How does a small protein grip a surface where greasy side chains lie among charged ones? This site on dihydrolipoamide dehydrogenase from Lactobacillales mixes leucines and aromatic rings with lysines and acidic residues, and a partner has to cover the oily parts without stranding polar groups away from water.

The target sequence is: MEKLIWTGLDEKAFKPYKSCINKGSPGICGTYCAAVLTHFTVLRDTNHWMAKQDLINAFKKVVDDYHLHNGTFYWNVETGLNSVFNFENYRAKSGLLPDIEVPKLIDQYQAPVIVGTLKYLGSPYKNHWLIAYAYAYDEQNDLYFKAYDNHGKHNAVIPAKQTNAYVYLEPIQATTIEPSTDEITNEVDDFTKDIAIETNQARQIFLKRQAKEAEERKKKQIFGKEWNEWKDMII

The starting design, a minibinder of 76 residues and three helices, is: RTIKEFSDGIYNFFEANKDDISLQDARNIAEHLLANIQHLYDKGDPADIDLIATMPAKHYEVKARFEELKAEAEAQ

Predicted starting complex, target first:
């Protein structure tokens, strides 16, 4: 707590998301992370305060669709985000091993990064998705993230060694992004309508991409031959 | 952490719990190890050659346990 020196965003910026609580079963924590990341990014870049529940509703149609996949992996979150965002503004990217990349991404973009935790790495969150917005090293040089946990806690502390994957938004133009000093405007309705339209279109694109990816995986041979053989054994 | 340490951490959980592991956890561990194998293959870093060569055996061990548990569940 007071022993760690946090680098990154202020936890106060994440208090507004305490009402975004993932209570469903199966859980849709990937959807909540996508909604929070989008809300934060739009607020920072345009000073528009979006309706958080509308974002959650939009993303749950494309990120945590368990009719299409077993559980939510980092590529599902990445694909869901890219289904909503116009490629002219942002591209969602992902990878493994948050230890190396997440501090660099927070420093570079001054934006939160979606991180996943695993039960198998000792996380009390088990298999879960969170929004990391700051990081710290302790005296043993062990890395920690500060995060919104999708359960109402905006300042959760997560050992990086318990995390597996990350997802973030990369600005296409690599522009410097600074916090707005303007007052938050009450223009959410028009932007929310545009997001809703884009989300319906994104859902159709996401479904087409998922079907195409499933077919491509059936055809490809990966590391020692047959990717589909490996997938069929697990799924 | 390295990708090896990360992957070993996941596998070591399986090894320590394999006699009591649930069907869902065996499935999830197998999927994560497969995702790590695919990540290494897609990256194509020559430094990872030894890891690429050894991870499939660990994955197959978890796969075999998952298939055993799946068969038990289907028999009931």

Every structure and binding outcome here is computed, with no experiment behind it. Each mutant is made from the best binder so far, called the parent, and compared with it.

Problem: Ile37, in the binder's second helix, has no steady contact with the target. What does Ile37 to Tyr do?

Solution: It is predicted to weaken binding greatly, and the mutant cannot be placed reliably on the target. The larger ring may be hard to accommodate, but there are no contacts to confirm that.

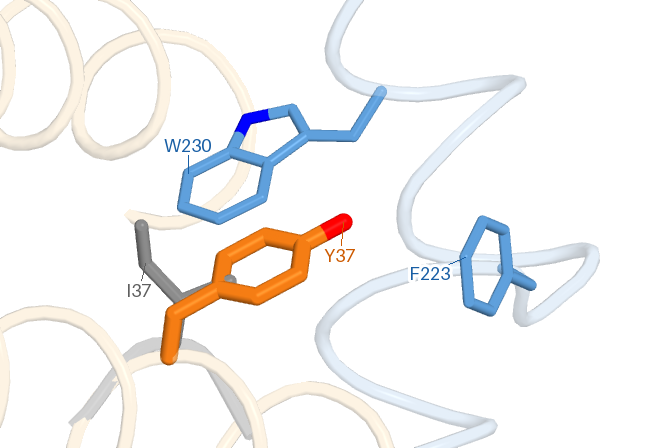
Ile37 to Tyr, with the old side chain in gray, the new one in orange, and target residues Phe223 and Trp230 in blue. Here and below, any dashes link polar atoms that lie close in one sampled model; the text counts only contacts that most of the models share.

Problem: Binder Glu31, in the same helix, rests against the target's Phe73 and Ile234. What follows from Glu31 to Gln, which keeps the shape and removes the charge?

Solution: The result is a large predicted loss. No dependable binding arrangement emerges, so the cost of this modest change goes unexplained.

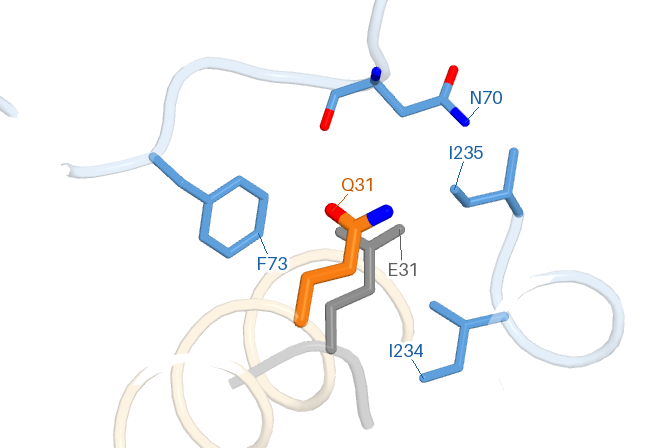
Glu31 to Gln, overlaid on the parent's pose near target Asn70, Phe73, Ile234 and Ile235.

Problem: Phe13, in the binder's first helix, leans on target Tyr120. How does Phe13 to Trp fare?

Solution: This mutation is predicted to strengthen binding, and the mutant becomes the parent. The binder shifts, and Trp13 touches target Lys119 as well as Tyr120. Its broader ring probably covers more of this loop, where the lysine's carbon chain offers extra nonpolar surface.

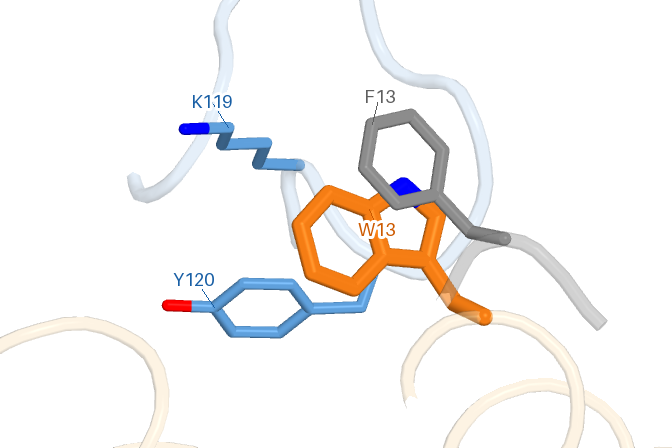
Phe13 to Trp beside target Lys119 and Tyr120.

Problem: In this parent, neither Leu34 in the second helix nor Ala57 in the third holds a steady target contact. What happens with Leu34 to Ile plus Ala57 to Ser?

Solution: The pair is predicted to destabilize the complex. The binder moves, Ile34 only grazes target Trp230, and Ser57 finds no lasting partner. Both new residues favor helices less than those they replace, which may contribute, though their effects cannot be separated.

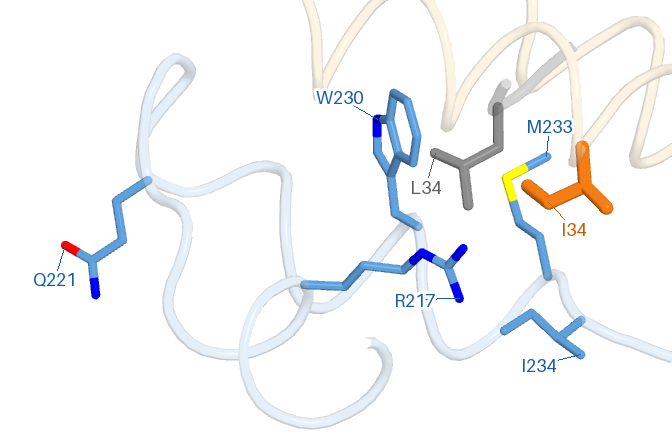
Leu34 to Ile, with target residues including Trp230, Met233 and Ile234.

Problem: His39, in the binder's second helix, sits against target Leu96. What comes of His39 to Leu?

Solution: Binding is predicted to weaken. Leu39 still meets target Leu96, though the binder sits differently. Histidine's flat, polar ring may suit this spot in a way that a purely oily side chain does not.

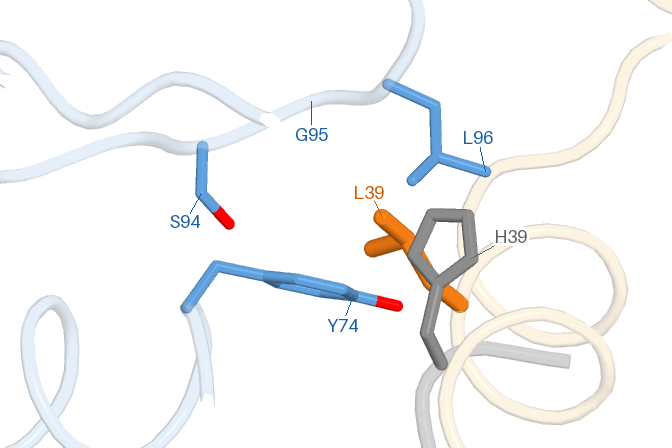
His39 to Leu near target Tyr74, Ser94, Gly95 and Leu96.

Problem: Binder Gln38 touches target Lys220, while its neighbor His39 touches target Leu96. What about Gln38 to Leu together with His39 to Tyr?

Solution: The predicted loss is large. In the repositioned binder, Tyr39 stays on target Leu96, but Leu38 has no steady contact. Losing the lysine contact or enlarging the ring could be responsible, and the parent is unchanged.

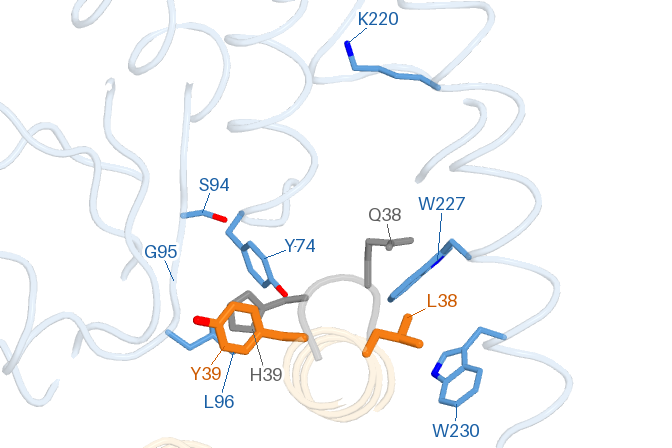
Gln38 to Leu and His39 to Tyr, with target residues including Tyr74, Leu96 and Lys220.

Problem: The parent's Glu31 lies against target Phe73, and its Lys63, in the third helix, has no consistent target partner. How do Glu31 to Ile and Lys63 to Val play out?

Solution: Together they are predicted to stabilize the complex, and both are carried forward. Ile31 reaches target Phe73 and Trp75, Val63 makes no steady contact, and binder Arg27 leaves target Asn70 as the pose adjusts. The aromatic patch plausibly prefers a hydrocarbon to either glutamate or glutamine, although the gain cannot be assigned to Ile31 alone.

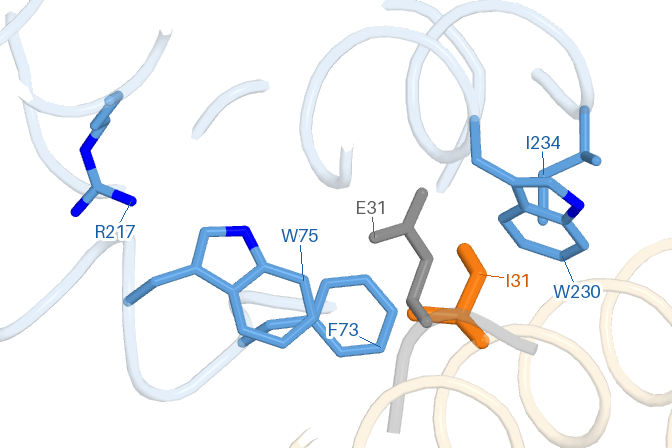
Glu31 to Ile, with target residues including Phe73 and Trp75.

Problem: Asp25, in the binder's second helix, forms a salt bridge with target Lys119 and both touches and hydrogen bonds to target Tyr120. What is the effect of Asp25 to Arg?

Solution: It is predicted to weaken binding severely, leaving no trustworthy placement for the binder. The likely cause is a positive charge facing the target's lysine, together with the loss of a hydrogen bond acceptor for the tyrosine.

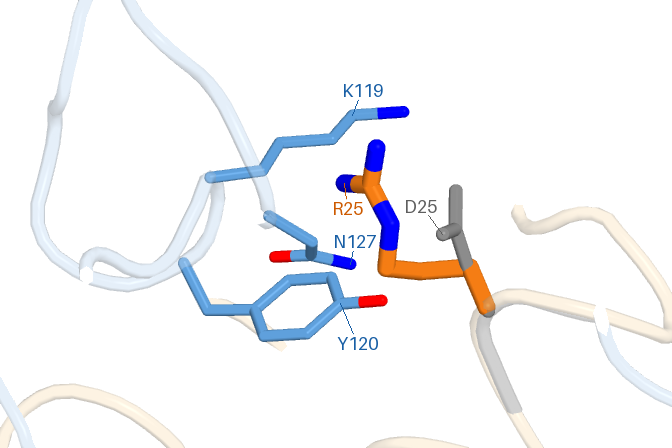
Asp25 to Arg, overlaid on the parent's pose near target Lys119, Tyr120 and Asn127.

Problem: Asn36, in the binder's second helix, just brushes target Leu96. Where does Asn36 to Val lead?

Solution: Predicted binding stays about the same, so the parent stands. Despite a shift in pose, valine also only brushes that leucine, perhaps too lightly for its oiliness to count.

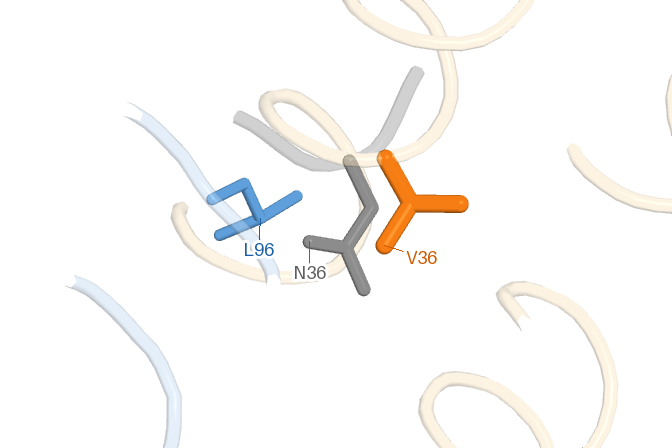
Asn36 to Val beside target Leu96.

Problem: Phe6, in the binder's first helix, nestles among target Leu97, Leu121 and Asn164, while binder Leu34 now skims target Trp227. What do Phe6 to Met and Leu34 to Lys bring?

Solution: They bring a predicted gain, making this mutant the parent. Met6 keeps the old contacts and adds target Leu96. Lys34 lies along target Trp230 and Lys231 and hydrogen bonds to the backbone of both and of Met233. As the binder resettles, its Ile3 picks up target Leu96 and Leu97, and its Ile10 picks up target Tyr120.

Flexible methionine may mold to the leucines better than a rigid ring. Lysine, unlike leucine or isoleucine, can donate side-chain hydrogen bonds to carbonyls near the end of the target's helix. Either mutation, or both, could account for the gain.

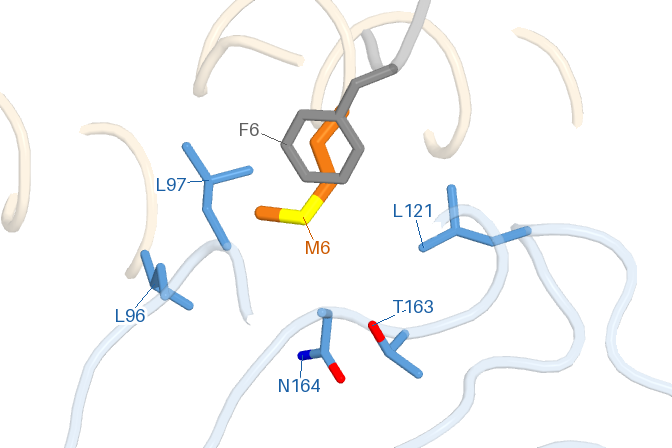
Phe6 to Met among target Leu96, Leu97, Leu121, Thr163 and Asn164.

Problem: In the binder's first helix, Ile3 contacts target Leu96 and Leu97, and Gly9 scarcely reaches target Tyr120 and Leu121. What results from Ile3 to Glu with Gly9 to Tyr?

Solution: This combination is predicted to destabilize the complex. Tyr9 meets target Leu121, but Glu3 retains only target Leu97. Binder Arg1 also loses its contact with target Leu97 and its hydrogen bond to the backbone of target Ala160. A charge beside the leucines is a plausible cause, though the tyrosine's bulk may share the blame.

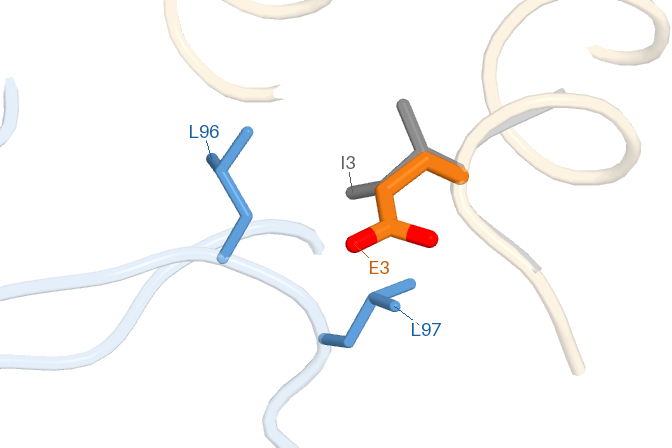
Ile3 to Glu beside target Leu96 and Leu97.

Problem: In the binder's second helix, Ile29 touches target Tyr120, and His32 touches target Phe73, Leu118 and Tyr120. How does the complex respond to Ile29 to Phe and His32 to Tyr?

Solution: A large predicted loss follows. Both new rings keep the old partners, binder His39 gains packing and a hydrogen bond with target Tyr74, and binder Leu40 reaches target Leu96. However, binder Asp25 and Asn28 lose their hydrogen bonds to target Tyr120, and Asp25 stops resting against it. The added bulk seems to disrupt a polar network worth more than the new contacts.

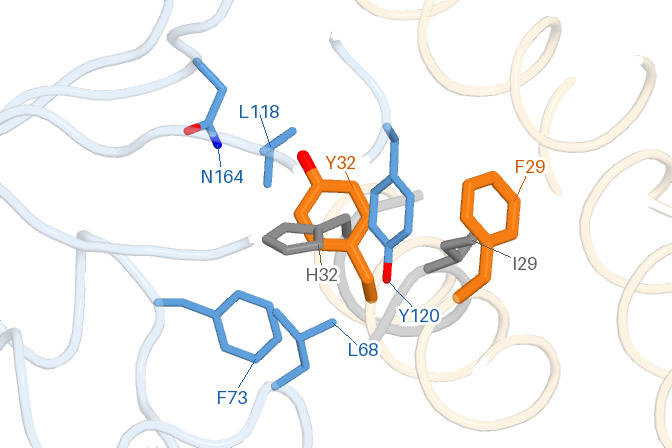
Ile29 to Phe and His32 to Tyr, with target residues including Phe73, Leu118 and Tyr120.

Problem: Arg1, at the binder's tip, touches target Leu97, Asp99 and Lys161. It makes a salt bridge and a main-chain hydrogen bond with that aspartate, and hydrogen bonds to the target backbone at Ala160, Lys161 and Thr163. Binder Leu23, in the second helix, has no steady contact. What happens with Arg1 to Met and Leu23 to Val?

Solution: Predicted binding is essentially unchanged, and neither mutation is kept. Met1 retains only the bond from its own backbone to target Asp99, Val23 remains unengaged, and binder Met6 loses target Leu96. The contacts do not explain why so much can go at so little cost.

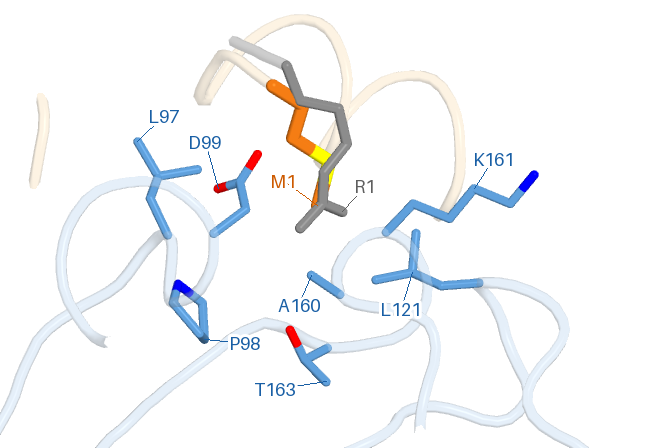
Arg1 to Met, with target residues including Asp99, Ala160, Lys161 and Thr163.

Problem: In the binder's third helix, Ile49 fits against target Lys218, Lys219, Ile222 and Phe223, and Tyr60 against target Trp230 and Met233. What do Ile49 to Trp and Tyr60 to Met do?

Solution: The mutant is about level with the parent in predicted binding and is set aside. Trp49 trades target Ile222 for Glu215, Met60 keeps the tyrosine's partners, and binder His59 loses target Met233. These positions appear to accept more than one sizable, largely nonpolar shape.

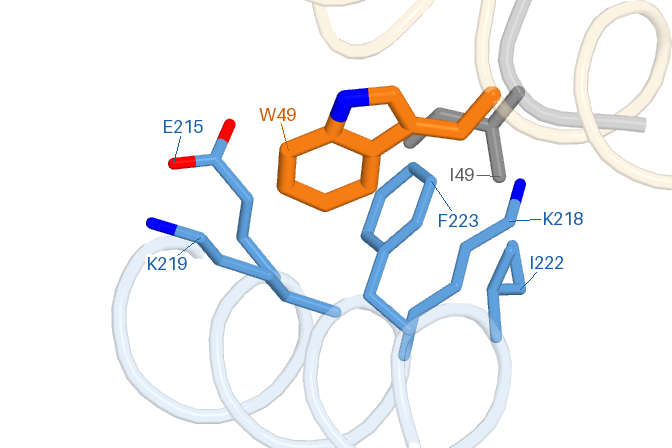
Ile49 to Trp among target Glu215, Lys218, Lys219, Ile222 and Phe223.

Problem: Pro56, also in the binder's third helix, rests on target Trp230. How does Pro56 to Leu compare?

Solution: There is no clear predicted change, and the parent stays. Leu56 keeps the tryptophan contact, while binder Tyr41 loses target Phe223, and binder His59 loses target Met233 and a hydrogen bond to the backbone of target Ile235. Leucine's greater ease in a helix might offset those losses.

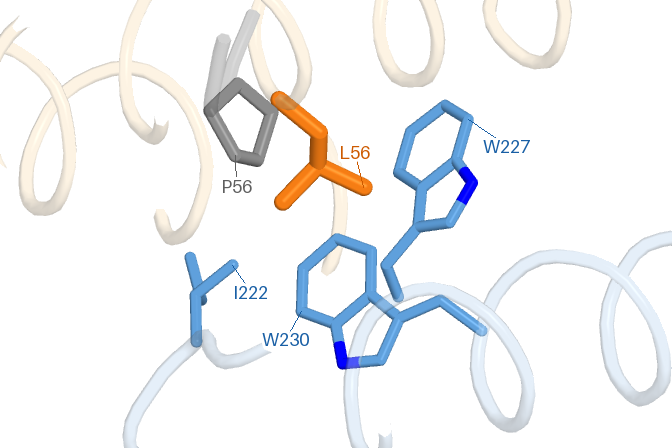
Pro56 to Leu near target Ile222, Trp227 and Trp230.

The best design of the series carries Phe6 to Met, Phe13 to Trp, Glu31 to Ile, Leu34 to Lys and Lys63 to Val. It is predicted to bind far more strongly than the start, with a confidently modelled interface.

Its sequence is: RTIKEMSDGIYNWFEANKDDISLQDARNIAIHLKANIQHLYDKGDPADIDLIATMPAKHYEVVARFEELKAEAEAQ

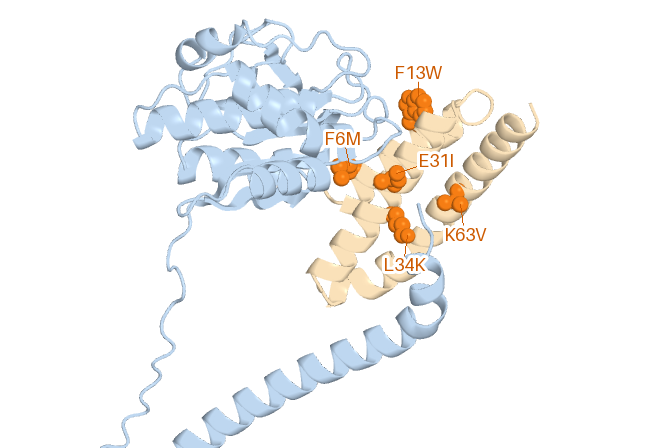
The whole final complex, with the target in pale blue, the binder in pale orange, and side chains that differ from the start as orange spheres.

For this target, the predictions favor nonpolar packing joined to well-placed polar groups. The target's Lys119 and Tyr120 are served by a broad ring at binder position 13, an acid at 25 and a hydrogen-bonding amide at 28. Its Leu96 and Leu97 suit oily side chains at binder positions 3 and 6, and its Phe73 and Trp75 suit a hydrocarbon at 31. The target backbone around Trp230 accepts a long hydrogen bond donor from binder position 34, while binder Val63 ends up against target Met233 and Ile235. Support for the residues at 3, 6, 31, 34 and 63 comes from paired mutations, so their individual shares remain uncertain.

The predictions tolerate the changes tried at binder positions 1, 23, 36, 49, 56 and 60. They argue against a positive charge at 25, glutamine at 31, tyrosine at 37, leucine in place of His39, and larger rings at 29 and 32 together, which cost the hydrogen bonds to the target's Tyr120.